The target is a DUF2247 domain-containing protein from Capnocytophaga.

Target sequence: MVLFDKGFILNDWRVVYVGLKKHWFTPEEVLSYCEYGYILCSEEMFTEMYMLSEFSDENLLNLTRKIYPDPIWKKIDDNLYERQIEVSKNYYLFWAVEKLLEIVALGKDKTSKLYEVDMIHSEFDWPIEWHNFIYYMPPKKGEKMGIDVLYDDLIEYIDNSTKQLIESKTIELKKV

Starting minibinder sequence: SEEDQKKAQMYYDALVRLIRRELKKYGHLSPNARRHFQVVFERIKERYPDFEKVPKDMTFEELLEQV

Predicted complex (target, then binder):
């Protein structure tokens, strides 16, 4: 996880829930990240995770709904089932930022990285917010063109989105 | 100009390829996919008004029929 390697901690179980539903996290990874302090985990959640008879995606999702009762879980379930993802929601935005950072970290040229962005655009249900760094979107008349401009816009989107995640306390810098 | 036709063709070909990929994978366009591809299509028309394959009055529905 690039965000964890940068020293961020995750403080939003809606992000964990989405990660389990999309198979971007395994239950074993969630437990490990909680143990190492990358995911903030309550004493109650630790106790219940260690007491699970079977450590599966479904049992951890059920546990999350039990510990944090909220109508949001049904909303997330319904939205993912119908492929209705709003990337501006922090519990999707975390994953968008993480996957874009993984692309930026590749040992490839800028053109190849922008192509990789297209491969994940469908996974987030084609967010309009990405139009400034999508290579197949013509620039408006008089706007800048070229791979360097698109790449700079990608980096700006990542930076602004990371700031939003910090300001909302979805992620925090890990300290002492 | 010939350069503008070539650039418009590049964007058009990319749009059509992505629509075909989405239709092949899911059998339809989700509301968000449709909205996104329609925005791209309208931007091609706005940026390249003389593009021969996409007349100014061509609709997104007419594009989908050709795909």

All structures and outcomes here come from computational prediction rather than measurement, and real binding may differ.

The first step combines Tyr26His, Asn32Gly and Glu61Asp in the binder and is predicted to be harmless. His26 rests against the target's Arg83 as the tyrosine did, and position 61 has no steady contact either way. Gly32 gives up a hydrogen bond to the target's Asp125, while the binder's His28 gains one to Arg83. The starting design remains the running best.

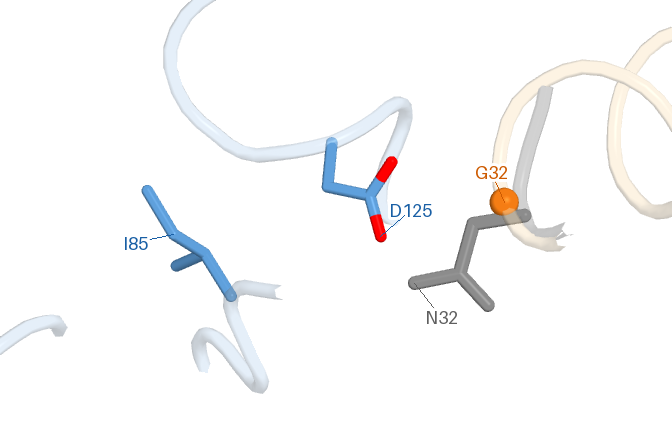
Asn32Gly beside the target's Ile85 and Asp125, with the old side chain in gray, the new one in orange and target residues in blue. Here and below, any dashes link polar atoms that lie close in one sampled model; a bond that most other predictions lack is treated as absent in the text.

Glu22Arg with Arg43Gln gives a far poorer predicted binder. Glu22, on the first helix, forms a salt bridge with the target's Arg83 and a hydrogen bond with its Trp126. Arginine loses both and brings a like charge toward Arg83. On the second helix, Gln43 still lies along the target's Met137, Pro138 and Lys140 but loses the hydrogen bond to the Pro138 backbone. Either mutation could be responsible.

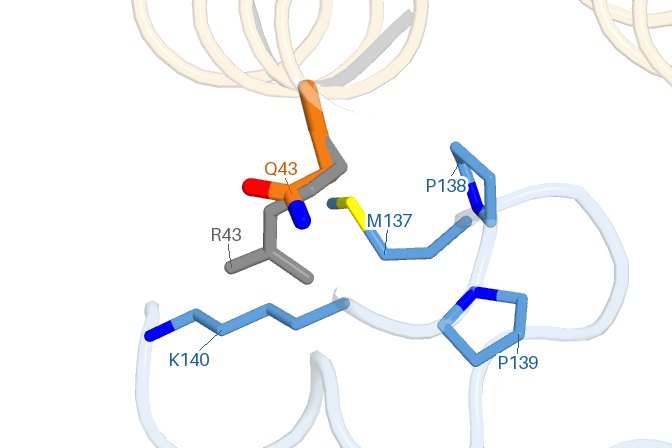
Arg43Gln with the target's Met137, Pro138, Pro139 and Lys140.

Met10Tyr and Leu18Ser, both on the first helix, are together predicted to be advantageous. Met10 had no steady partner, whereas Tyr10 reaches the target's Tyr135. Ser18 keeps the leucine's contact with the target's Tyr136 and adds a hydrogen bond to it. Aromatic packing and a small polar partner both plausibly suit these tyrosines, though their shares cannot be separated. This design becomes the running best.

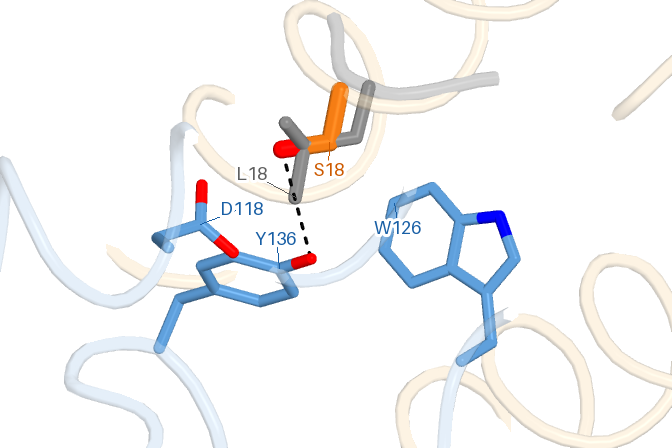
Leu18Ser with the target's Asp118, Trp126 and Tyr136.

Pairing Glu22Ile with Glu46Arg is predicted to be damaging. Isoleucine still lies against the target's Trp126, but it can neither hydrogen-bond to it nor pair with Arg83. Position 46 only goes from grazing the target's Lys141 to having no steady contact, so the loss at 22 is the likelier cause.

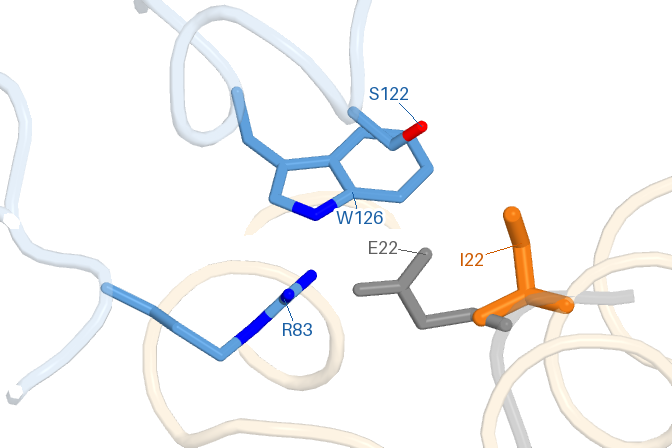
Glu22Ile with the target's Arg83, Ser122 and Trp126.

With Glu22Gln and Arg35Ala, the design is a much poorer predicted binder. Glutamine has nearly the shape of glutamate, yet it too loses the salt bridge to the target's Arg83 and the hydrogen bond to Trp126, suggesting that the charge matters. Ala35 also gives up the arginine's contact with the target's Ile128, which may add to the cost.

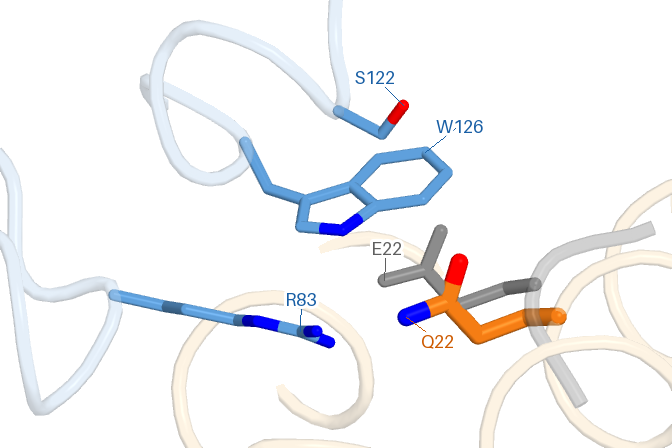
Glu22Gln with the target's Arg83, Ser122 and Trp126.

The combination of Arg21Ser, Ala33Leu and Arg43Gln is predicted to be very harmful. Ser21 loses the salt bridge to the target's Asp118 and the contact with Met119. Leu33 still meets the target's Trp126, but the binder shifts: Gln43 leaves the Met137 to Lys140 stretch for Tyr136, and the binder's Tyr11, Ala14 and Ser18 come away from that tyrosine. The blame cannot be placed on one mutation.

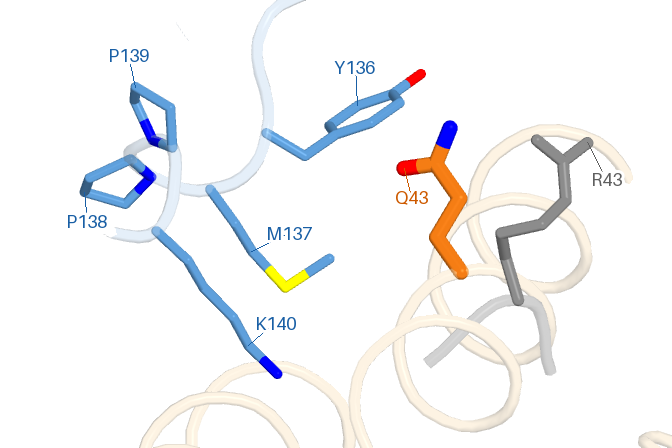
Arg43Gln with the target's loop from Tyr136 to Lys140.

Ala33Leu with Arg35Tyr is predicted to be severely damaging. In the running best, Ala33 sits against the target's Trp126 and Arg35 against its Ile128. The mutant cannot be placed on the target with confidence, so there are no new contacts to read, though crowding by the added bulk is a reasonable guess.

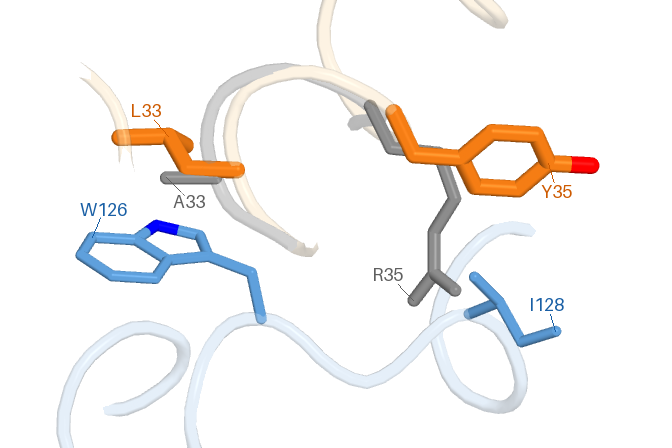
Arg35Tyr and Ala33Leu with the target's Trp126 and Ile128.

Asn32Gly together with Arg35Glu makes a poorer predicted binder. Glycine drops the hydrogen bonds to the target's Asp125, including one to its backbone, and Glu35 loses touch with the target's Ile128. Gly32 was tolerated in the first step, so the cost may come from Glu35 or from loosening two nearby points of the second helix at once.

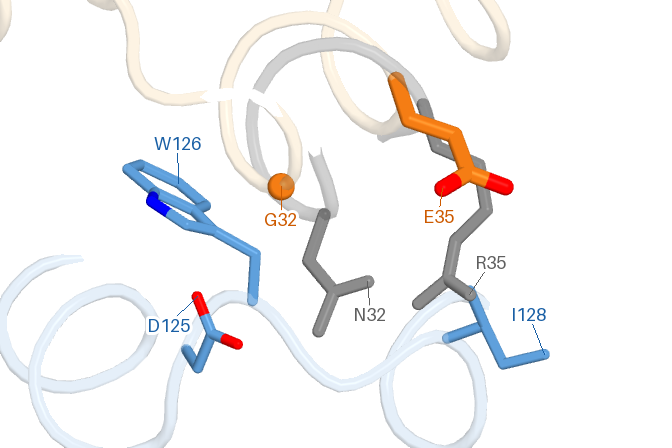
Asn32Gly and Arg35Glu with the target's Asp125, Trp126 and Ile128.

Arg47Met alone is predicted to be tolerated. The arginine only brushes the target's Pro138, Pro139 and Met145, while methionine settles against Lys140 and Lys141. The closer contact brings no clear gain, suggesting that this edge of the interface contributes little, and the running best is unchanged.

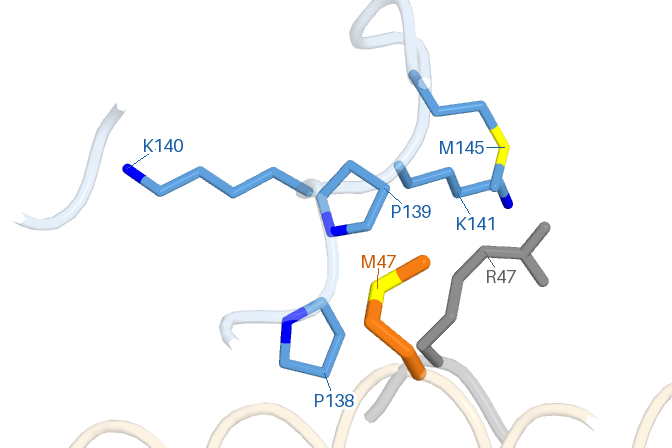
Arg47Met with the target's Pro138 to Lys141 and Met145.

His36Asn is predicted to be harmless. The histidine, on the second helix, touches the target's His121 and Trp126 and hydrogen-bonds to its His131 and Tyr136. Asparagine keeps only the Trp126 contact and the His131 bond, and the binder's Arg21 loses its salt bridge to Asp118. These lost interactions seem dispensable here, but the mutation is not carried forward.

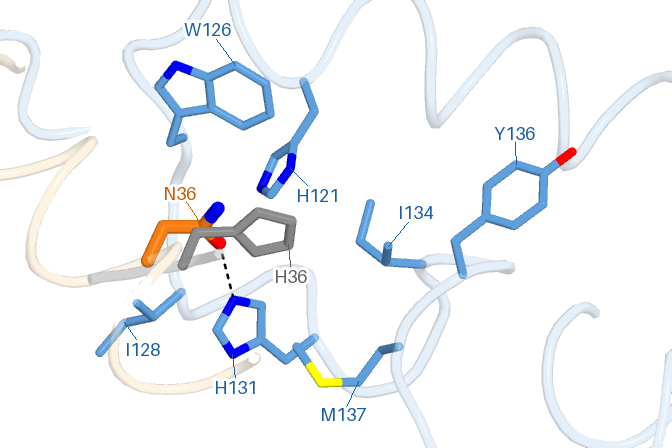
His36Asn among the target's His121, Trp126, Ile128, His131, Ile134, Tyr136 and Met137.

On its own, Ala33Ile produces a far poorer predicted binder. The alanine's methyl group fits against the target's Trp126, and with isoleucine there no reliable binding arrangement emerges. Most likely the space beside the tryptophan cannot take a larger side chain, which would also fit both steps containing Leu33.

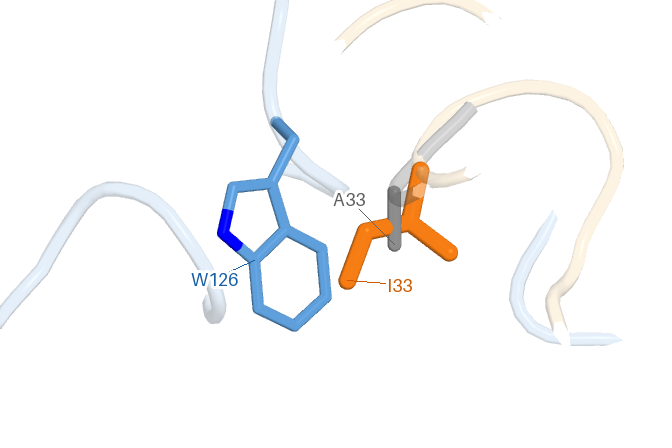
Ala33Ile next to the target's Trp126.

Tyr26His and His36Phe together yield a better predicted binder. His26 stays against the target's Arg83 and adds a hydrogen bond to it. Phe36 gives up the histidine's hydrogen bonds but nestles among the target's His121, Trp126, Ile128, Tyr136 and Met137, a largely aromatic and nonpolar pocket that should suit a phenyl ring. The gain comes even though the binder's Arg21 loses its salt bridge. Phe36 is the likelier source, since His26 was part of the neutral first step, but neither is tested alone. Both enter the running best.

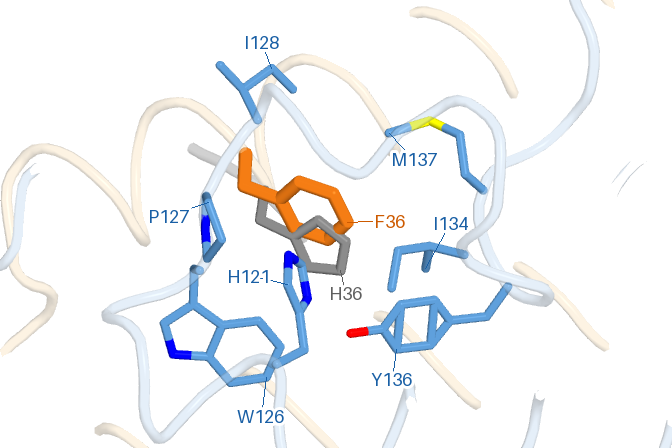
His36Phe among the target's His121, Trp126, Pro127, Ile128, Ile134, Tyr136 and Met137.

Ala33Val, Phe37Tyr and Arg47Lys are jointly predicted to be highly damaging. Ala33 and Phe37 both lean on the target's Trp126, while Arg47 only skims the loop around Lys140. The modelled complex is too uncertain to show new contacts. Val33 is the main suspect, given the result with isoleucine, although the added hydroxyl at 37 could also be at fault.

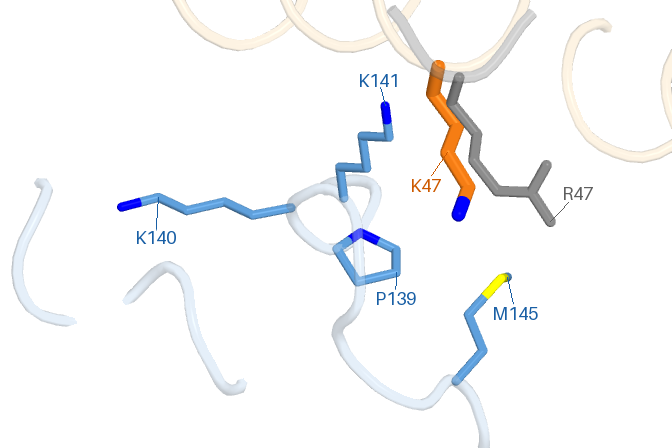
Arg47Lys with the target's Pro139, Lys140, Lys141 and Met145.

Introducing Ala14Trp and Val40Trp is predicted to be very harmful. Both tryptophans extend their reach: Trp14 touches the target's Trp126 as well as Tyr136, and Trp40 adds Tyr136 to the valine's partners, Met137 and Pro138. However, the binder's Tyr10 loses the target's Tyr135, and Tyr11 loses Tyr136 and Met137. The large rings probably wedge the first helix away from this loop.

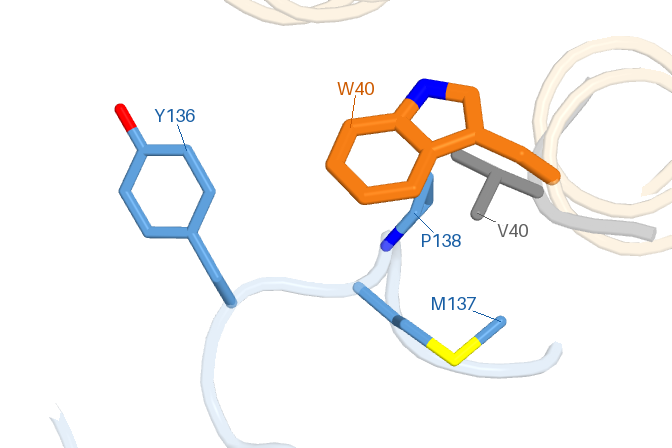
Val40Trp with the target's Tyr136, Met137 and Pro138.

The single mutation Ala14Gly is predicted to be helpful. Glycine hardly reaches the target's Tyr136, which the alanine touched. Yet the binder's Ser18 now lies against that ring and hydrogen-bonds to it, and Arg17 gains a hydrogen bond to the target's Tyr135. Glycine usually costs helix stability, but here removing the methyl group seems to let the helix sit closer. Gly14 joins the running best.

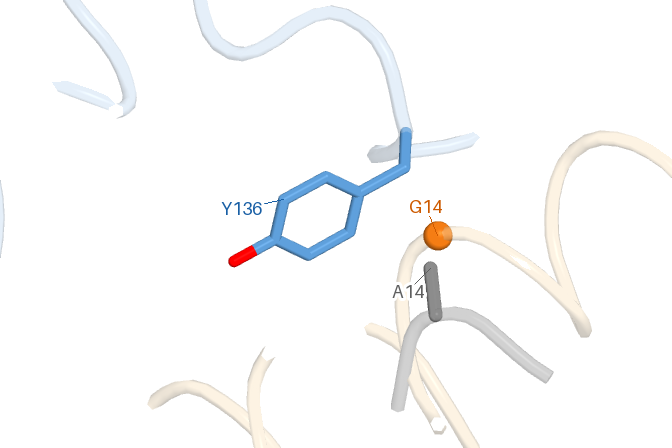
Ala14Gly next to the target's Tyr136.

Arg35Glu with Arg47Thr is predicted to be tolerated, and the running best stands. Glu35 again loses the target's Ile128, while Thr47 trades contact with the target's Lys141 for a hydrogen bond to the Pro139 backbone. Arg35 is therefore not essential in this setting. Its earlier replacement by glutamate may have hurt because Asn32 was removed too, or Thr47 may compensate here.

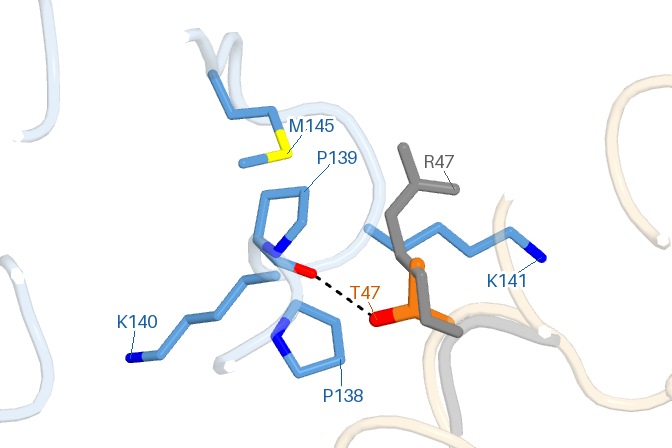
Arg47Thr with the target's Pro138 to Lys141 and Met145.

Lys7Leu, Leu15Met and Arg17Lys, all on the first helix, give a better predicted binder. Leu7 makes a nonpolar contact with the target's Met145, where lysine had no steady partner. Met15 only grazes the target's Tyr136, as the leucine did, and Lys17 loses the hydrogen bond to Tyr135. Elsewhere, the binder's Ser18 gains a hydrogen bond to Asp118 and its Phe37 reaches Tyr136. Leu7 offers the most direct explanation, but it is not isolated, and all three mutations pass into the running best.

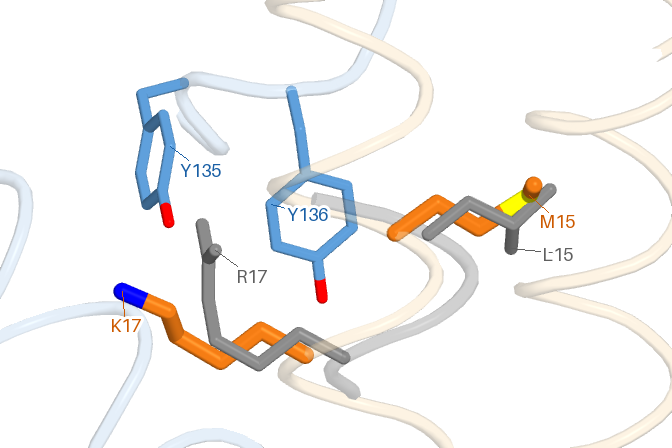
Leu15Met and Arg17Lys with the target's Tyr135 and Tyr136.

Asn32Met is predicted to be harmless. Methionine keeps contact with the target's Asp125 but not the hydrogen bond, which appears to add little by itself. The running best keeps its asparagine.

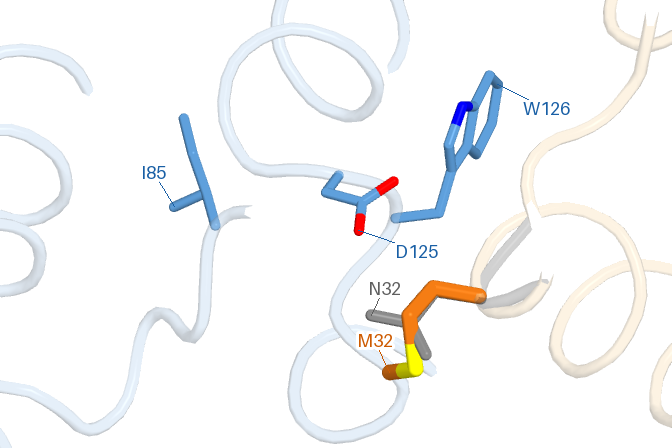
Asn32Met with the target's Ile85, Asp125 and Trp126.

The best design overall carries Lys7Leu, Met10Tyr, Ala14Gly, Leu15Met, Arg17Lys, Leu18Ser, Tyr26His and His36Phe. It is a far better predicted binder than the starting design, and its interface is modelled with confidence.

Final sequence: SEEDQKLAQYYYDGMVKSIRRELKKHGHLSPNARRFFQVVFERIKERYPDFEKVPKDMTFEELLEQV

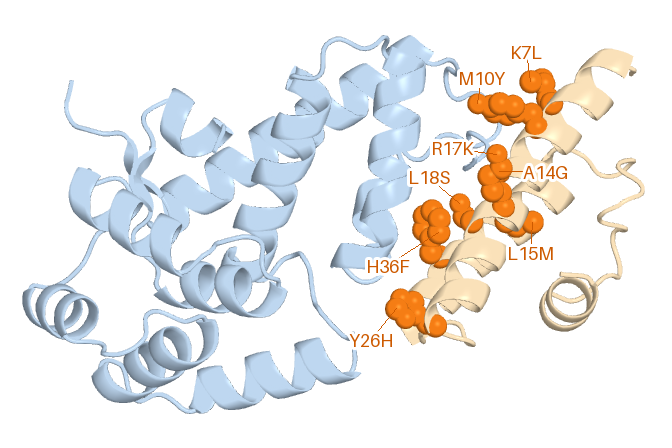
The final complex, with the target in pale blue, the binder in pale orange and side chains that differ from the start as orange spheres.

The predictions favor a binder that fits closely around the target's Trp126 and its Tyr135 to Pro138 loop. At Trp126, they favor alanine at binder position 33, phenylalanine kept at 37, and glutamate at 22, which also pairs with the target's Arg83. Every design replacing Glu22 fares worse, though each carries another mutation. The adjoining pocket appears to suit phenylalanine at 36. Facing the target's Tyr136, glycine is favored at 14, and a small hydrogen-bonding serine at 18 fits well. Tyr10 against the target's Tyr135, Leu7 against Met145 and His26 against Arg83 all belong to improved designs, without individual proof.

The binder's Tyr11, Val40 and Arg43 cover the target's Met137 and Pro138 and are best retained, as is Arg21 opposite Asp118, though the evidence for each is indirect. Positions 32, 35 and 47 allow more freedom, provided 32 and 35 are not stripped of their contacts together. Above all, the predictions argue against enlarging position 33, removing the negative charge at 22, or putting bulky rings at 14 and 40 together.